Designing a minibinder for a Trm112p-like protein

The target is a Trm112p-like protein from Nitrososphaerota, possibly one domain of it: MNKNMMDILACPIDKSHPLELFEIKEKDKIVSEGALFCSKCSRFYPIIEEIPIMLPDELRDKKQEMDFLKKFKDKLPEKIITKANPWHL

The starting binder has 63 residues in three helices: NEKKKKIKLLYILKNLFNFAKENGKVSDDVVKEFEDIVRKAEKGEMTYEEFKEKLREFLREFQ

The target's site is mostly loop. One stretch presents Met5, Ile8, Leu9 and Ala10, while another runs from acidic Glu49 and Glu50 into a hydrophobic strip, Ile51 to Pro56. The binder meets them with its first and third helices.

Every structure and binding effect here is computed rather than measured. Each design changes binder residues in the reference, meaning the best design so far, and is compared with it.

Would the p.Phe19Gln variant, replacing a first-helix ring that rests on target Ile8, Leu9 and Ala10, bind better or worse? Better, the prediction says, and it becomes the reference. The glutamine hydrogen-bonds to the backbone of target Ala10, probably satisfying a polar group that the ring could only cover.

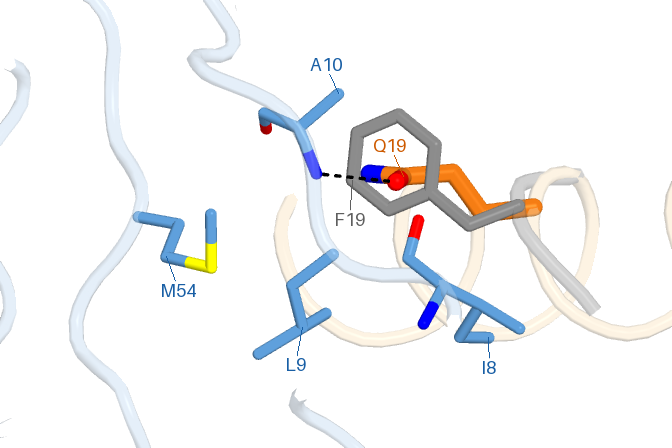
The p.Phe19Gln change beside target Ile8, Leu9 and Ala10, with the old side chain gray, the new one orange and target residues blue. Throughout, dashed lines are the polar contacts of just the one model drawn; the text goes by what most predictions agree on, which may be fewer bonds.

What do p.Leu16Ile, p.Asn23Lys and p.Glu61Ala do to the interaction? Binder Leu16 touches target Met5 and Pro52, the asparagine touches target Ile8, and the glutamate has no lasting partner. The changes are predicted to tighten the interaction, and all are kept. The isoleucine now meets target Leu9, the lysine adds target His17, and binder Gln19 and Ala20 gain packing. The first helix may sit more snugly, though no single change can take the credit.

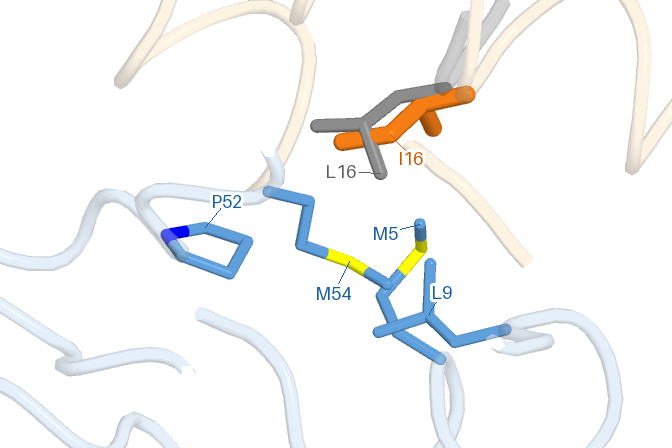
The p.Leu16Ile change among target Met5, Leu9, Pro52 and Met54.

Are p.Gln19Val, p.Arg56Ala, p.Leu59Val and p.Arg60Asn a gain or a loss? The glutamine bonds to target Ala10; on the third helix, the arginines pair with target Glu49 and Glu50, and the leucine covers target Ile51. Seemingly a loss for predicted binding. The binder shifts, both valines reach target Ile8, and the hydrogen bond and both salt bridges vanish, which likely outweighs the new contacts.

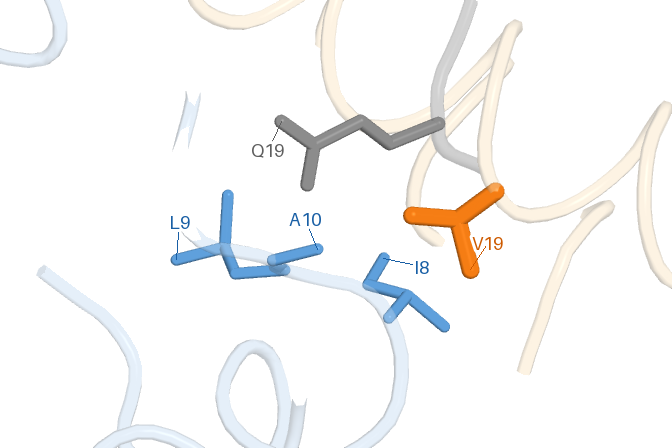
The p.Gln19Val change beside target Ile8, Leu9 and Ala10.

Would a design with p.Ile7Ala, p.Asn15Val, p.Glu33Met and p.Leu55Met bind better or worse? The leucine lies against target Ile51, the asparagine grazes target Pro12, and the others make no sustained contact. Better, as modelled, so this is the new reference. Binder Met55 stays on target Ile51, joined by binder Leu9, while the valine only brushes the surface. Fuller burial of target Ile51 may help, but the contacts leave the cause unclear.

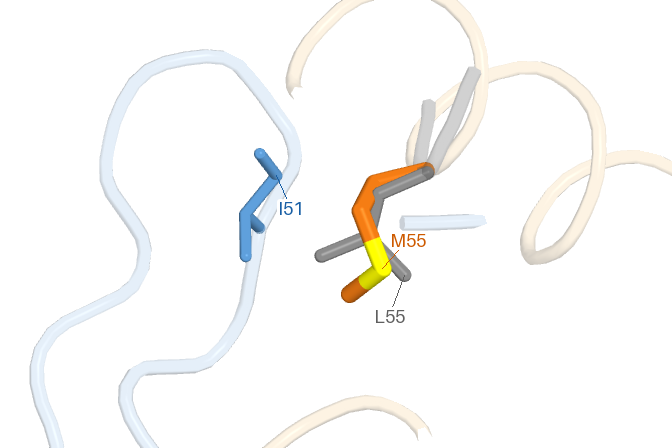
The p.Leu55Met change next to target Ile51.

How do p.Lys8Asn, p.Tyr11Ile and p.Phe62Trp affect the interaction? The lysine and tyrosine engage target Leu55 and Leu59, the tyrosine also target Pro56, and the phenylalanine covers target Met5 and Ile8. The interaction is predicted to hold, and the reference stays. Asparagine and tryptophan reproduce the old contacts, while isoleucine keeps only target Leu55, suggesting that the tyrosine's wider reach is dispensable.

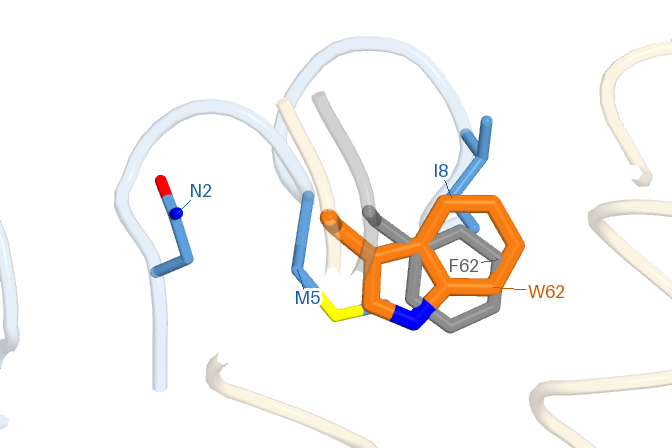
The p.Phe62Trp change with target Asn2, Met5 and Ile8.

Is combining p.Gln19Ile, p.Lys25Leu and p.Arg56His a gain or a loss? The old residues contact target Ala10, Ile8 and the Glu49–Glu50 pair, respectively. A computed loss. All three replacements still pack against the target, but isoleucine cannot make glutamine's hydrogen bond, and histidine keeps a bond to the backbone of target Glu49 without the salt bridge. Packing seems a poor substitute for these polar links.

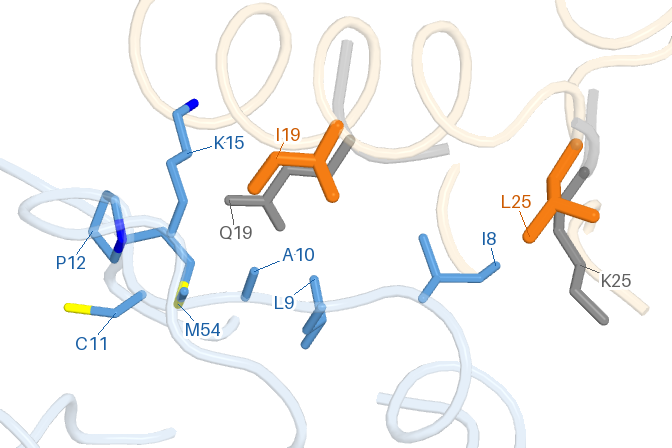
The p.Gln19Ile and p.Lys25Leu changes near target Ile8, Leu9 and Ala10.

Would the variant with p.Lys8Leu, p.Ile12Val, p.Arg56Asn and p.Phe62Leu bind the target better or worse than the reference? In order, the originals engage target Leu55 and Leu59, the Ile53–Leu55 strip, the acidic pair, and Met5 and Ile8. Worse, by prediction. Binder Leu8 loses the bond to the backbone of target Leu59, the valine leaves target Met54, and the other two scarcely reach the surface. The missing salt bridge at binder position 56 is again a suspect.

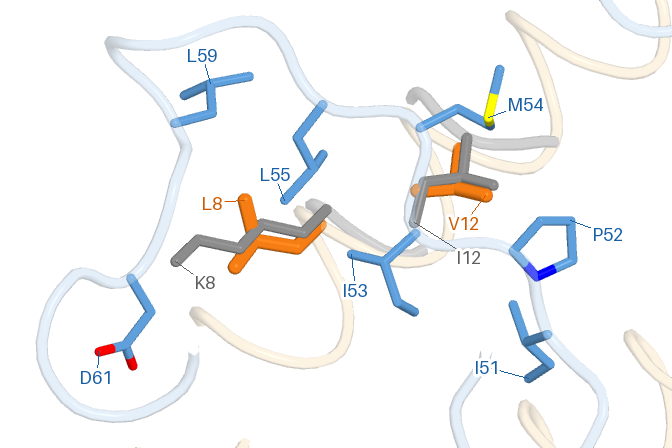
The p.Ile12Val and p.Lys8Leu changes along target Ile53, Met54, Leu55 and Leu59.

What happens with p.Leu9Arg, p.Ile12Arg, p.Lys23Arg and p.Lys52Gly? The first two positions cover the hydrophobic strip, binder Lys23 meets target His17, and binder Lys52 pairs with target Glu49. The modelled interaction loosens greatly. Binder Arg9 loses contact, Arg12 lies on target Ile53 and Leu55, and the glycine forfeits the salt bridge. Charge on a greasy surface and flexible glycine in a helix are both plausible costs.

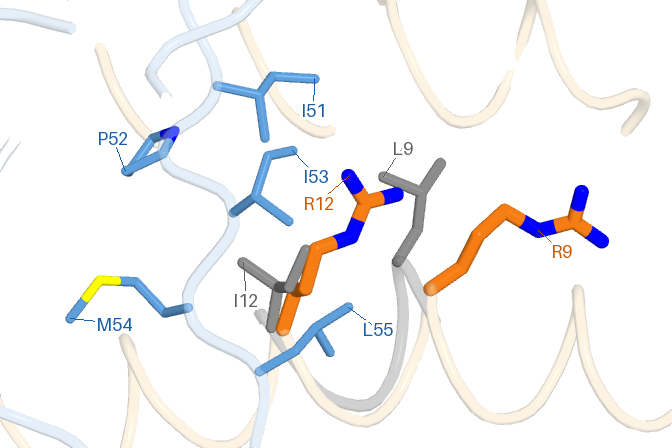
The p.Ile12Arg and p.Leu9Arg changes along target Ile51 to Leu55.

Do p.Leu9Tyr, p.Tyr11Leu, p.Ile16Asn and p.Lys23Met amount to a gain or a loss? These first-helix positions touch target Ile51, the Leu55–Leu59 region, Leu9 and His17, respectively. A large predicted loss. Three replacements keep or extend their contacts, but binder Asn16 only skims target Leu9, Pro52 and Met54. A small polar group probably suits those hydrophobic surroundings badly.

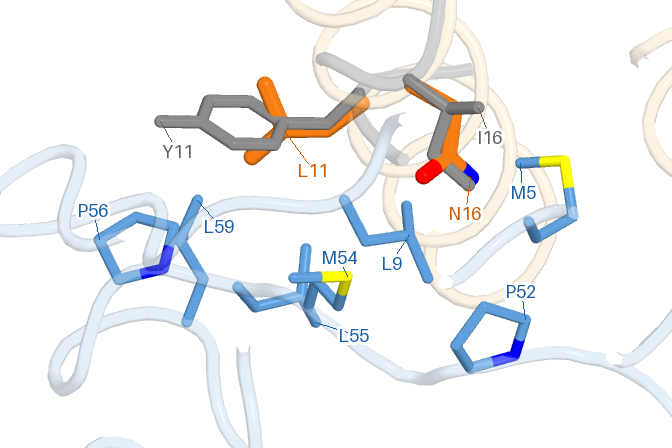
The p.Tyr11Leu and p.Ile16Asn changes with target Leu9, Pro52, Met54 and Leu55.

Would a design with p.Lys8Arg, p.Ile16Phe, p.Lys23Arg and p.Arg60His, at positions facing target Leu55, Leu9, His17 and Glu50, bind better or worse? Neither; the prediction is about the same. The arginines add a salt bridge to target Asp61 and a hydrogen bond to target His17, and phenylalanine spans target Leu9 and Pro52. Binder His60 trades a salt bridge for a hydrogen bond, perhaps offsetting those additions.

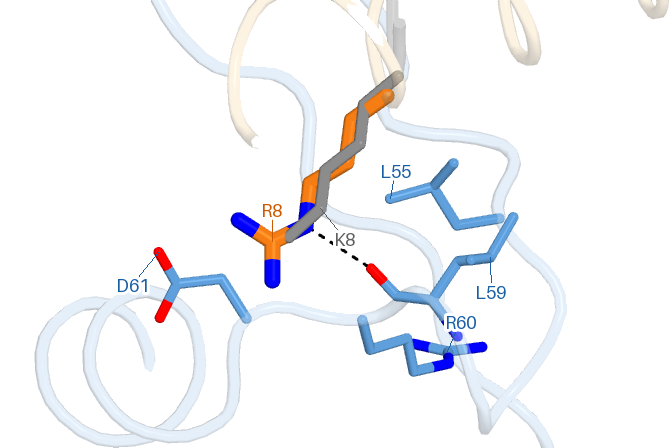
The p.Lys8Arg change near target Leu55, Leu59 and Asp61.

What do p.Ile12Thr, p.Asn18Lys, p.Asp28Glu and p.Val30Ile do? Only binder Ile12 has regular partners, target Ile53, Met54 and Leu55. Nothing notable; the computed interaction holds. Threonine packs against target Met54 and hydrogen-bonds to its backbone, which may repay the lost hydrophobic contact. The other three remain off the interface.

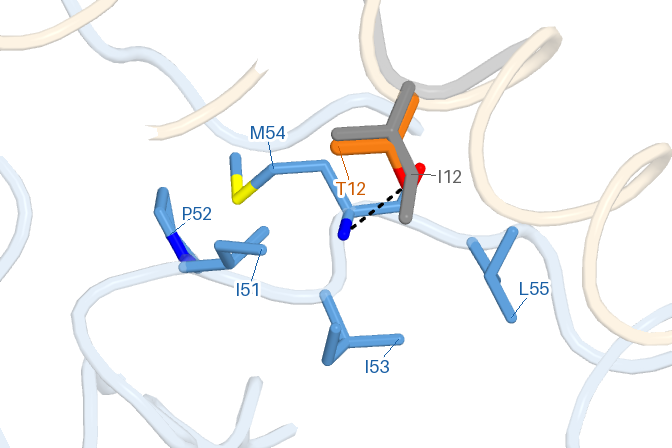
The p.Ile12Thr change beside target Ile53, Met54 and Leu55.

Are p.Glu22Arg, p.Lys23His and p.Phe62Leu a gain or a loss? The glutamate grazes target Lys15, the lysine meets target His17, and the phenylalanine covers target Met5 and Ile8. Seemingly a wash in the prediction. Arginine sits near the like-charged target Lys15, histidine moves to target Ile8, and leucine retains only target Met5. These positions appear forgiving.

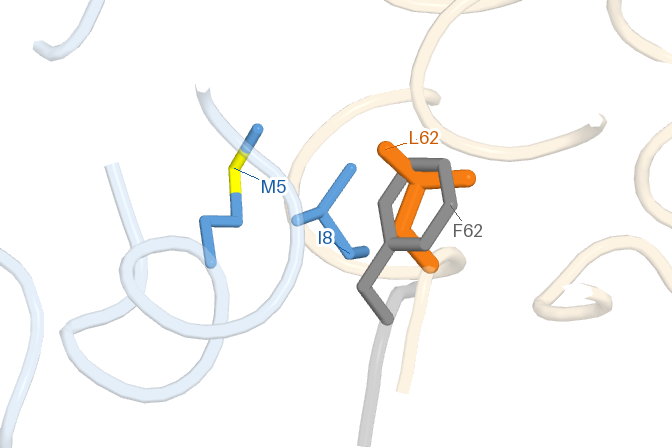
The p.Phe62Leu change beside target Met5 and Ile8.

Would a design with p.Lys52Asn, p.Arg56Asn and p.Phe62Met bind better or worse? Both basic residues form salt bridges with target Glu49, while the ring rests on target Met5 and Ile8. Worse, as computed. Binder Asn52 manages a hydrogen bond to that glutamate, but both salt bridges go. Methionine keeps target Met5, as the tolerated leucine did, so lost charge pairing is the likelier cause.

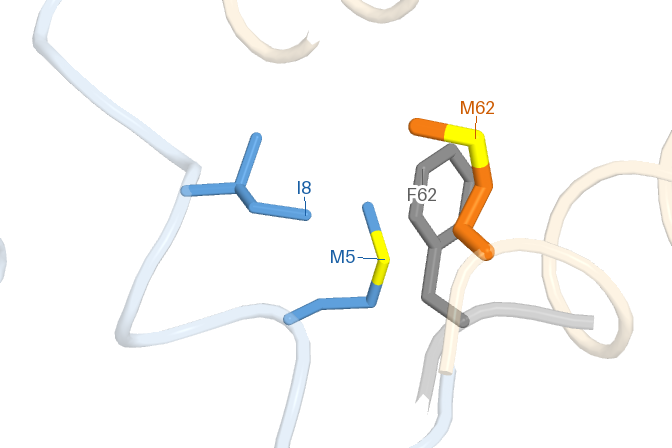
The p.Phe62Met change beside target Met5 and Ile8.

What does p.Phe62Lys do alone? Besides covering target Met5 and Ile8, this tail residue bonds through its backbone to target Asn2. The interaction is expected to hold. Lysine merely brushes target Asn4, but binder Leu59 picks up a backbone bond to target Asn2, possibly compensating. The ring appears optional.

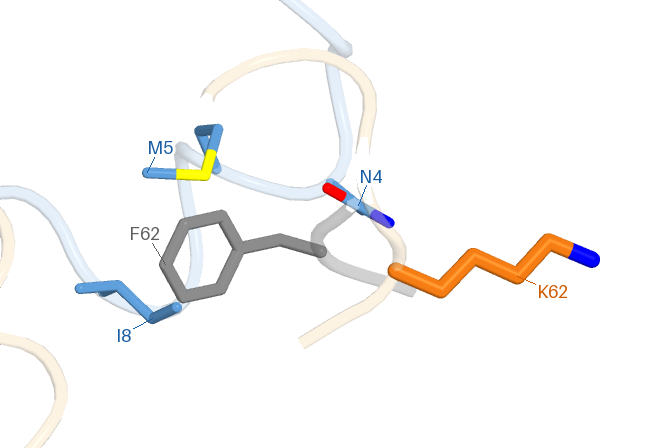
The p.Phe62Lys change with target Asn4, Met5 and Ile8.

Is a design with p.Tyr11Pro, p.Ile16Thr and p.Lys25Phe a gain or a loss? The originals touch the target's Leu55–Leu59 region, Leu9 and Ile8, respectively. A large loss in modelled binding. Phenylalanine keeps target Ile8, but proline retains only target Leu59, threonine hardly reaches target Leu9, and binder Lys8 and Leu9 lose their contacts. Proline may distort the first helix, and a polar residue at binder position 16 may again be costly.

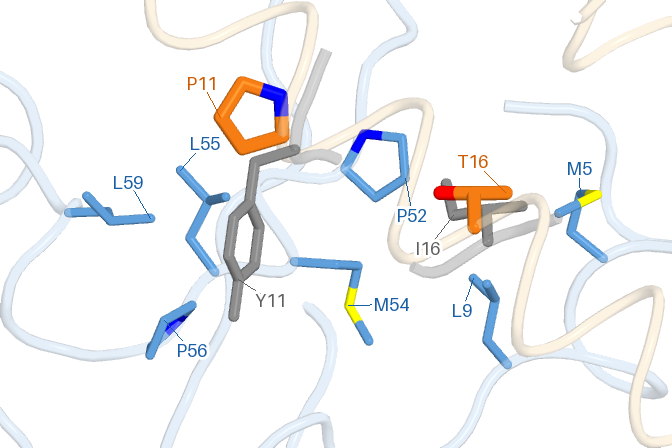
The p.Tyr11Pro and p.Ile16Thr changes with target Met5, Leu9, Leu55 and Leu59.

Would the variant with p.Tyr11Lys, p.Asn18Lys and p.Val30Ile bind better or worse? Only the tyrosine is engaged, on target Leu55, Pro56 and Leu59. Neither; predicted binding is about the same. Binder Lys11 keeps target Leu55, probably through its hydrocarbon stem, and that seems sufficient. The other two find no partner.

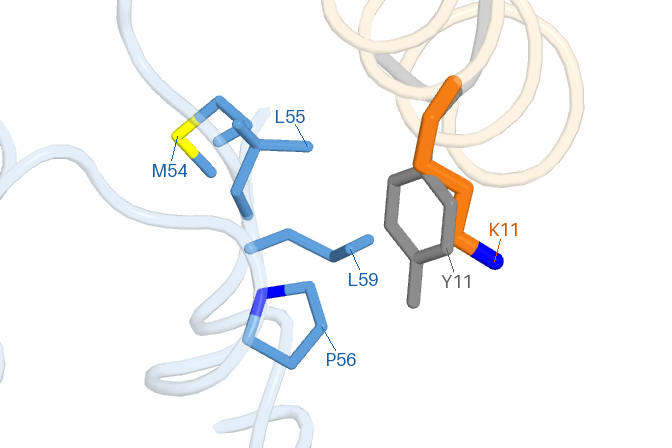
The p.Tyr11Lys change near target Leu55, Pro56 and Leu59.

What does p.Ile12Thr do by itself, where isoleucine covers target Ile53 to Leu55? Nothing notable to the predicted interaction. Threonine again touches target Met54 and bonds to its backbone, supporting the idea of an even trade between packing and a hydrogen bond.

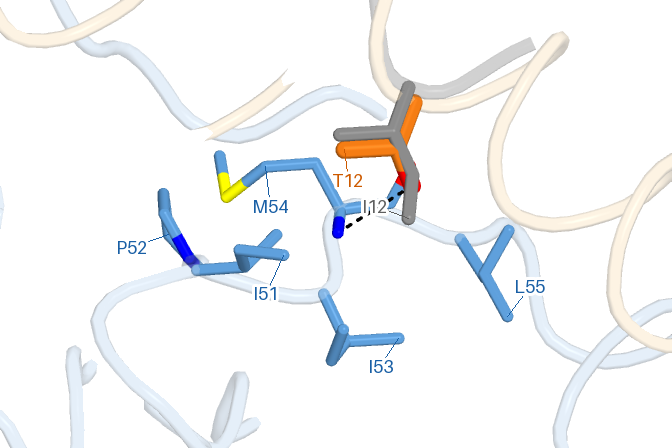
The p.Ile12Thr change along target Ile51 to Leu55.

The best design carries p.Ile7Ala, p.Asn15Val, p.Leu16Ile, p.Phe19Gln, p.Asn23Lys, p.Glu33Met, p.Leu55Met and p.Glu61Ala. It is predicted to bind far better than the start, with a confidently modelled interface.

Its sequence is: NEKKKKAKLLYILKVIFNQAKEKGKVSDDVVKMFEDIVRKAEKGEMTYEEFKEKMREFLRAFQ

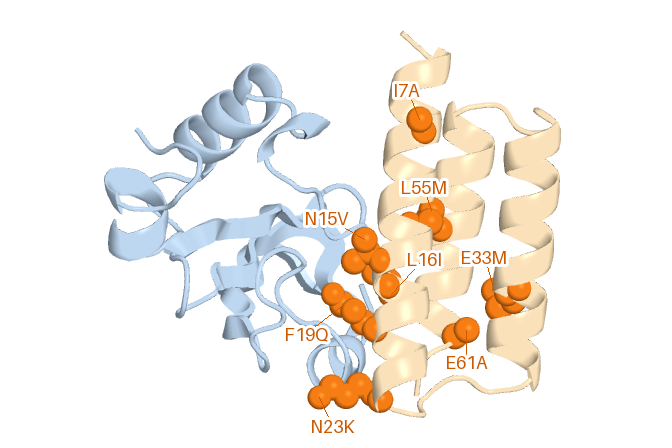
The final complex, with the target pale blue, the binder pale orange and side chains that differ from the start as orange spheres.

On the binder's first helix, the predictions favor Gln19 bonding to the backbone of target Ala10, the only gain traced to a single change. They also favor a hydrophobic residue at position 16 against target Leu9, and isoleucine or threonine at position 12 against target Met54. On the third helix, they favor Lys52, Arg56 and Arg60 facing the target's acidic pair; every design replacing Arg56 fares worse, though always alongside other changes. Binder Leu9, Met55 and Leu59 supply hydrophobic cover for target Ile51.

Binder position 62 is permissive, and position 11 accepts isoleucine or lysine. Judging from combined changes, the predictions argue against stripping positive charge from the third helix, small polar residues at 16, hydrophobic replacements for Gln19, arginine at 9 and 12, and proline or glycine within the contacting helices.